# A minibinder against an acidic face of arsenate reductase

The surface covered by this binder, on a bacterial arsenate reductase, consists mainly of a loop and the helices on either side of it. Aspartates and glutamates lie among leucine, valine and alanine side chains. The 75-residue minibinder meets them with four strands.

Target sequence: MKATIYHNPNCGTSRKTLEILRNGGAEVRVIEYLKTPPSREELMRLYERGGITPREGLRAKEALARELGLTDPDVADGAILDAMMEHPILIQRPLVETEKGVKLCRPQDEVRELL

Starting binder: GPRRYSVREAEERLKRVLRRQGISFDPSKIKRVRAGRFVVFHFKARSKDGKERVNVVAMLKDGRLKIYIQRRRRR

All structures here, and every gain, loss or tie, are computed estimates rather than measurements. Each design makes one substitution in the running best and is compared with it.

## Across the binder's four strands

With serine in place of Val33, the design ranks lower than the starting binder. This strand 1 valine only grazes the target's Glu67 and Leu68, yet the serine design cannot be placed reliably on the target. Even a light hydrophobic touch may be useful here.

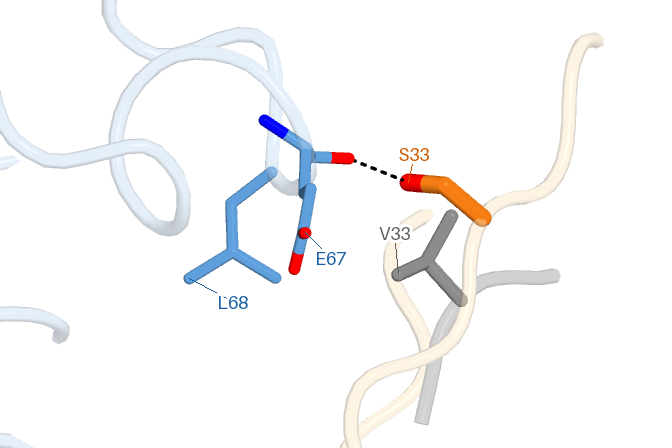
Serine in place of Val33 near the target's Glu67 and Leu68, with the old side chain gray, the new one orange and target residues blue. In every panel, a dashed line is a polar contact in that particular model; only those that persist from model to model count as bonds in the text.

Tyrosine in place of Lys44 makes predicted binding far weaker. From strand 2, the lysine forms salt bridges with Asp72 and Asp74 in the target's loop. Tyrosine has no positive charge to offer them, which probably explains why no dependable complex emerges.

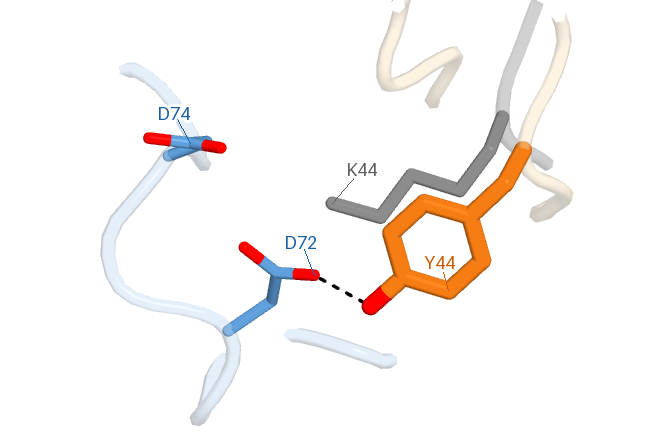
Tyrosine in place of Lys44, with the target's Asp72 and Asp74.

Glutamine in place of Arg37 leaves the ranking about level. The arginine sits in a binder loop and has no lasting contact with the target. Glutamine brushes the target's Glu86, while the binder's Tyr68 loses its hydrogen bond to the target backbone at Gly78. The substitution is not kept.

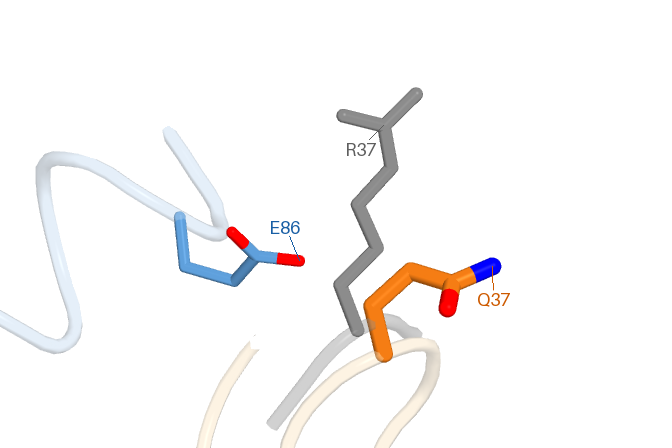
Glutamine in place of Arg37, with the target's Glu86.

The design with phenylalanine in place of Asn55 ranks far lower. The asparagine, on strand 3, rests against the target's Asp74. Where the new design sits is uncertain, but a large nonpolar ring is plausibly a poor neighbor for a carboxylate.

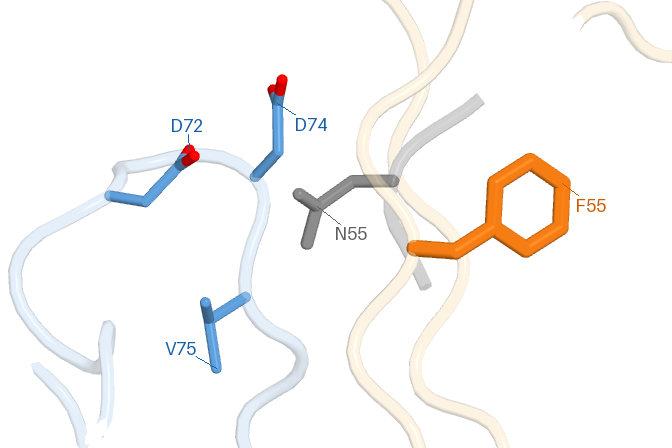
Phenylalanine in place of Asn55, laid onto the earlier design's pose, with the target's Asp72, Asp74 and Val75.

With tyrosine in place of Phe38, predicted binding is much weaker. The strand 2 phenylalanine lies against Ala83 and Glu86 on a target helix, and the tyrosine design finds no convincing placement. The only difference is a hydroxyl, which may lack room or a hydrogen-bonding partner.

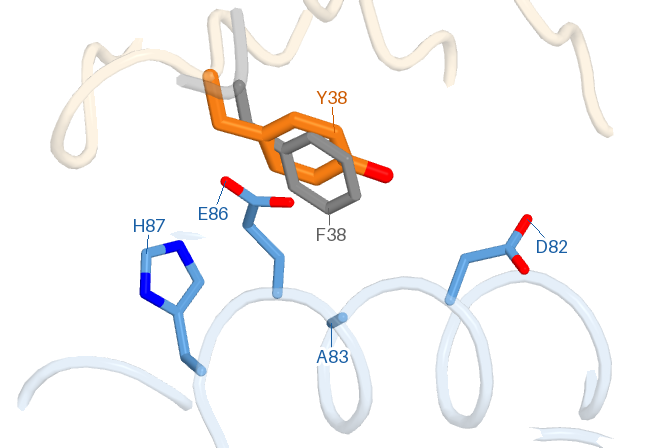
Tyrosine in place of Phe38, with the target's Asp82, Ala83, Glu86 and His87.

Leucine in place of Lys66 lowers the ranking. This strand 4 lysine forms a salt bridge with the target's Asp82 but also lies near the like charge of the target's Arg40. Leucine can neither attract one charge nor repel the other, and its complex is poorly defined, suggesting that the attraction matters more.

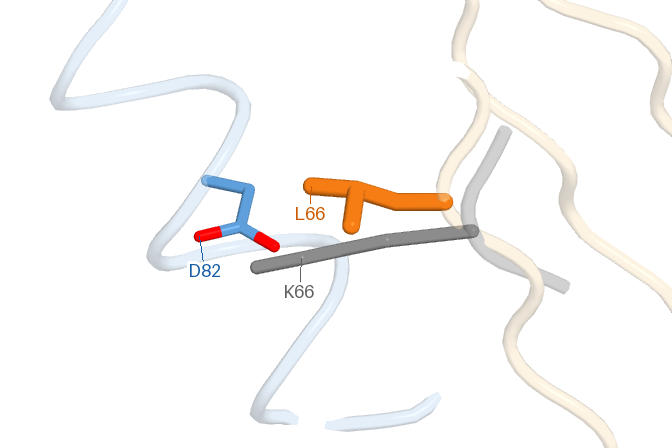
Leucine in place of Lys66, with the target's Asp82.

## The target's loop and the helix that follows it

With asparagine in place of Gln70, predicted binding is far stronger, and this design becomes the running best. The strand 4 glutamine only skims the target's Asp74 and Ala76. Asparagine, one methylene shorter, settles against Asp74 and hydrogen bonds to its backbone.

Elsewhere, the binder's His42 trades contact with the target's Asp72 for contact with Leu68 and a hydrogen bond to the Glu67 backbone. The binder's Val57 also reaches the target's Ala79. The shorter amide seems to let the whole sheet seat better.

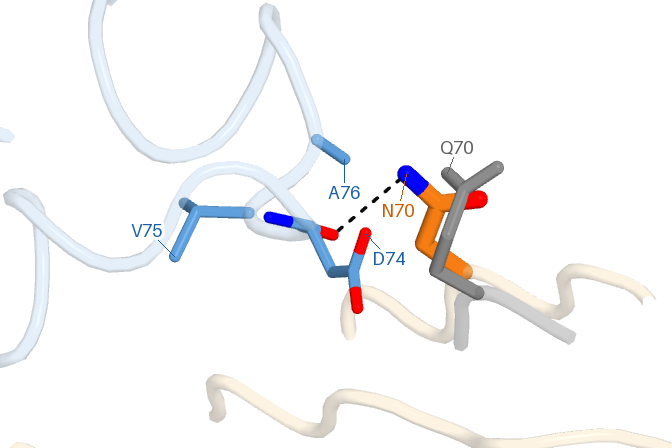
Asparagine in place of Gln70, with the target's Asp74, Val75 and Ala76.

Leucine in place of Phe38 ranks higher and joins Asn70 in the running best. Both side chains lean on the target's Glu86, so the contacts do not explain the gain. Leucine may simply fit more easily than a rigid ring while remaining hydrophobic.

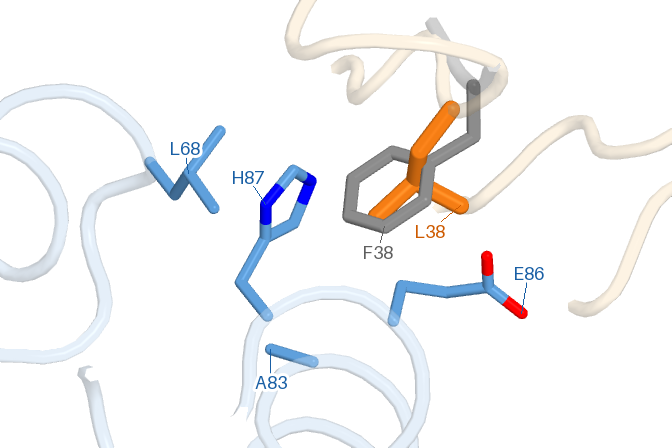
Leucine in place of Phe38, with the target's Leu68, Ala83, Glu86 and His87.

Methionine in place of Tyr68 gives far weaker predicted binding. From strand 4, the tyrosine covers the target's Ala76, Gly78, Ala79 and Asp82, and hydrogen bonds to Asp82 and the Gly78 backbone. Small target residues leave space for a flat ring here. Methionine has neither ring nor hydroxyl, a likely reason that the design has no clear docking position.

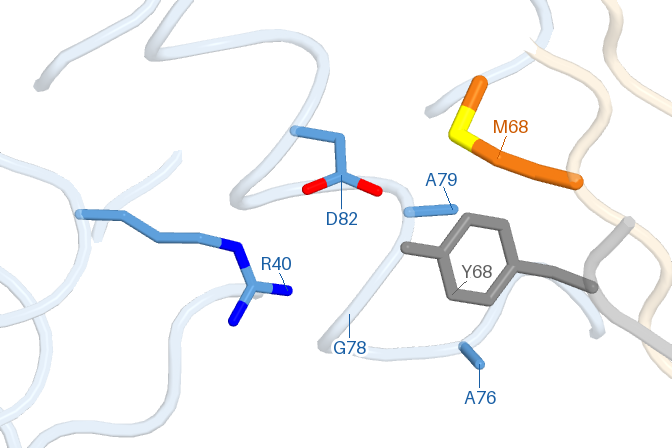
Methionine in place of Tyr68, with the target's Arg40, Ala76, Gly78, Ala79 and Asp82.

With alanine in place of Leu38, the design ranks far lower. No trustworthy complex is predicted, and a lone methyl group is probably too short to reproduce leucine's packing against the target's Glu86.

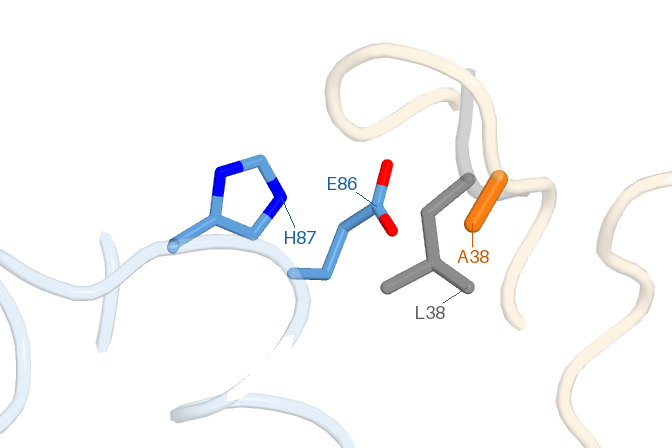
Alanine in place of Leu38, with the target's Glu86 and His87.

Tyrosine in place of Leu38 sharply weakens predicted binding. The leucine that touches the target's Glu86 is gone, and tyrosine again leaves the binder's placement unresolved. Taken together, the designs at this position suggest a need for a nonpolar side chain of moderate bulk.

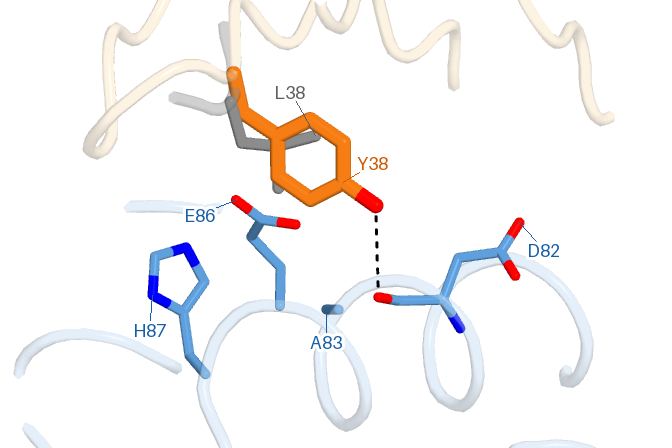
Tyrosine in place of Leu38, with the target's Asp82, Ala83, Glu86 and His87.

With leucine in place of Met59, predicted binding is essentially unchanged. The strand 3 methionine spans the target's Ala79, Asp82 and Ala83. Leucine gives up Ala83, while the binder's Lys66 gains packing against the target's Asp82. Either hydrophobic side chain appears to serve, and the running best retains methionine.

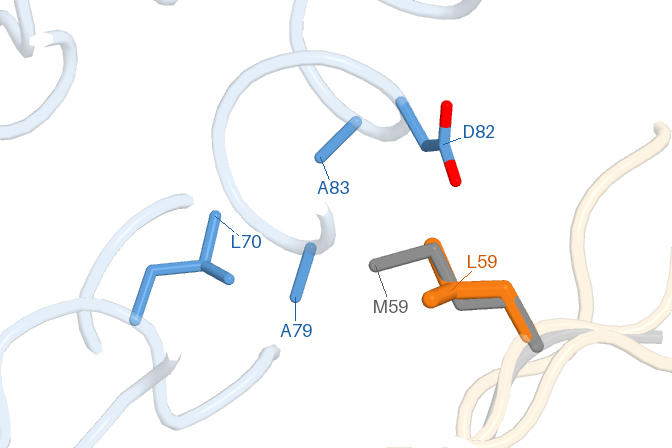
Leucine in place of Met59, with the target's Leu70, Ala79, Asp82 and Ala83.

## Strands 2 and 3 over the target's Glu67 to Val75

Glutamate in place of Asn55 ranks far lower. Like asparagine, it lies against the target's Asp74 and Val75, but it brings a negative charge close to Asp72. The binder's Tyr68 also loses touch with the target's Ala76. Repulsion is the likely cause, although the phenylalanine result suggests that extra size may contribute.

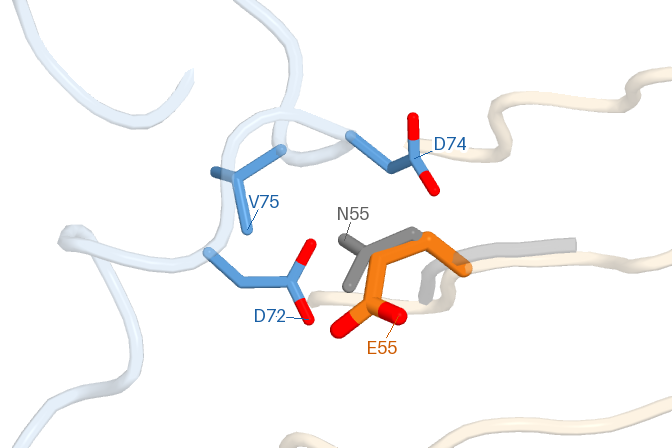
Glutamate in place of Asn55, with the target's Asp72, Asp74 and Val75.

With arginine in place of Val40, predicted binding is far weaker. The strand 2 valine makes a hydrophobic contact with the target's Leu68, whereas the arginine design cannot be positioned with any certainty. A long, charged side chain apparently does not suit this nonpolar spot, however acidic the wider surface.

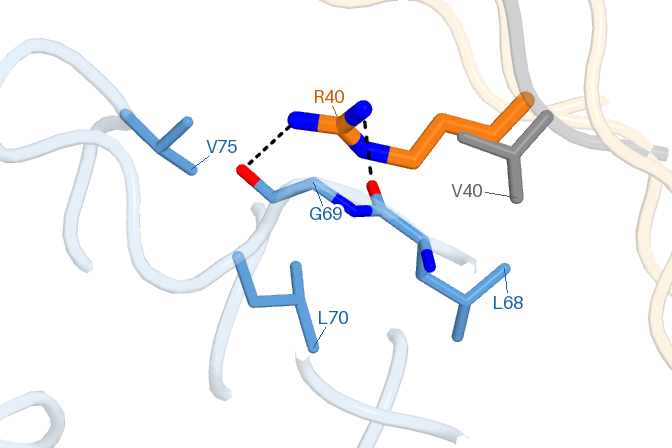
Arginine in place of Val40, with the target's Leu68, Gly69, Leu70 and Val75.

Lysine in place of His42 sends the ranking much lower. It preserves the histidine's hydrogen bond to the target's Glu67 backbone and its contact with Leu68, but no longer meets Gly69. The binder's Asn55 also parts from the target's Val75. These modest changes do not fully explain so large a drop.

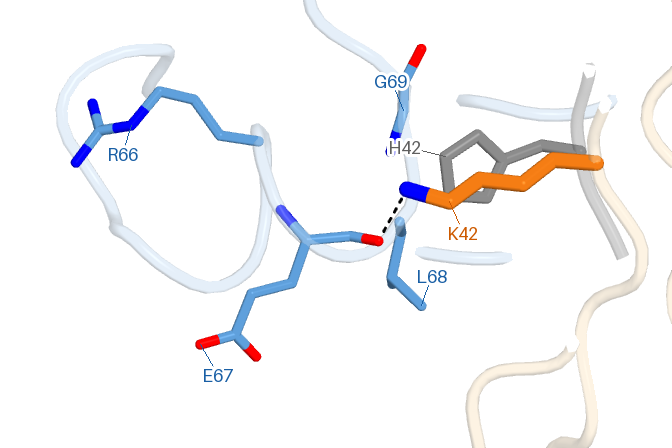
Lysine in place of His42, with the target's Arg66, Glu67, Leu68 and Gly69.

## Polar contacts on strands 2 and 4

Methionine in place of Arg72 weakens predicted binding. The strand 4 arginine forms a salt bridge with the target's Asp74, which methionine can only rest against. The binder's His42 shifts from the target's Glu67 and Leu68 to Asp72, and the binder's Asn55 leaves the target's Val75. The target's Asp74 gains a salt bridge from Lys44 and a hydrogen bond to its backbone from Asn55, but these apparently do not compensate.

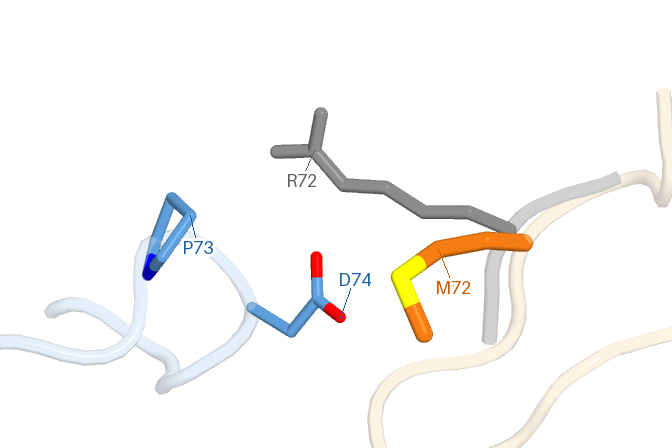
Methionine in place of Arg72, with the target's Pro73 and Asp74.

The design with aspartate in place of His42 ranks far lower. Histidine lies over the target's Leu68 and Gly69 and bonds to the Glu67 backbone, while aspartate yields no reliable arrangement. Its negative charge is probably unwelcome, and since lysine also fares poorly, the ring's shape may matter too.

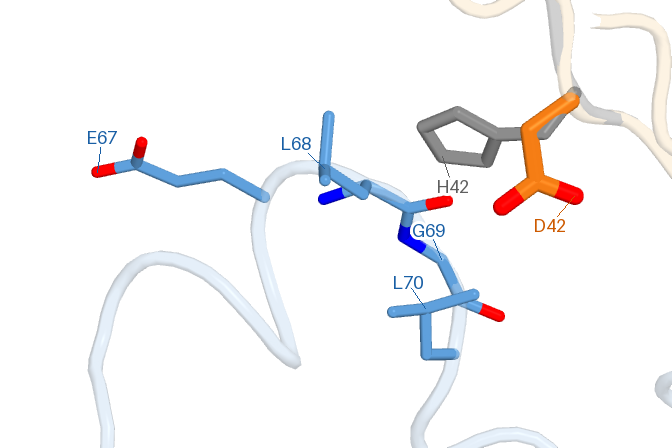
Aspartate in place of His42, laid onto the earlier design's pose, with the target's Glu67, Leu68, Gly69 and Leu70.

With tyrosine in place of Lys66, predicted binding is much weaker. The salt bridge to the target's Asp82 disappears, and tyrosine finds no stable partner. The binder's His42 again moves from the target's Glu67 and Leu68 to Asp72, its Asn55 loses the target's Val75, and its Lys44 gains a salt bridge to the target's Asp74. As with leucine here, the missing charge is a plausible cause.

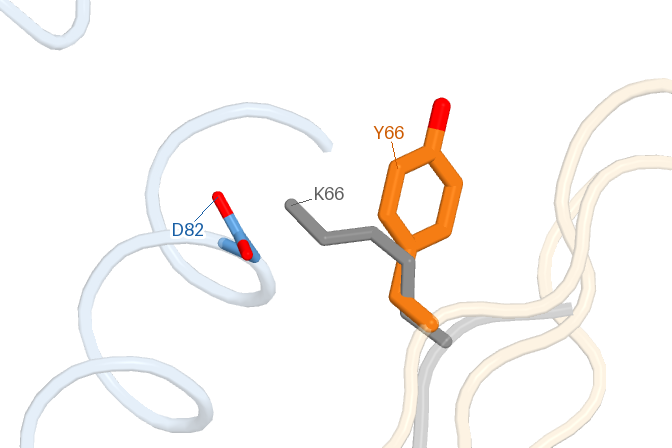
Tyrosine in place of Lys66, with the target's Asp82.

## The whole interface

The best design overall carries asparagine in place of Gln70 and leucine in place of Phe38. It ranks far higher than the starting binder, and its interface is predicted with confidence.

Final binder: GPRRYSVREAEERLKRVLRRQGISFDPSKIKRVRAGRLVVFHFKARSKDGKERVNVVAMLKDGRLKIYINRRRRR

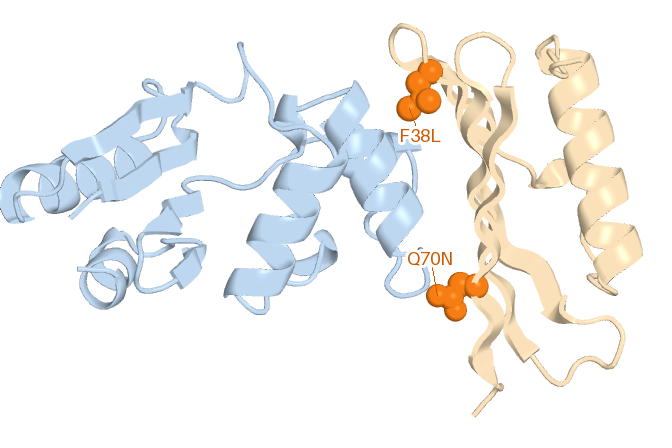
The final complex, with the target pale blue, the binder pale orange and the substituted side chains, Leu38 and Asn70, as orange spheres.

The predictions favor positive charges placed directly opposite the target's carboxylates: the binder's Lys44 at Asp72, Arg72 at Asp74 and Lys66 at Asp82. The binder's Arg53 and Lys61 also form salt bridges, though neither is varied.

Between these charges, they favor closely fitting polar side chains. The binder's His42, Tyr68 and Asn70 combine packing with hydrogen bonds to the target backbone, and its small, neutral Asn55 suits the acidic loop. Hydrophobic side chains complete the face: Val33 and Val40 against the target's Leu68, leucine at binder position 38, and methionine or leucine at 59.

On the binder, the predictions disfavor removing the tested salt bridges, adding acids at 42 or 55, and putting positive charge at 40 or 42. They also weigh against serine at 33, alanine or tyrosine at 38, a bulky ring at 55, and giving up the tyrosine at 68.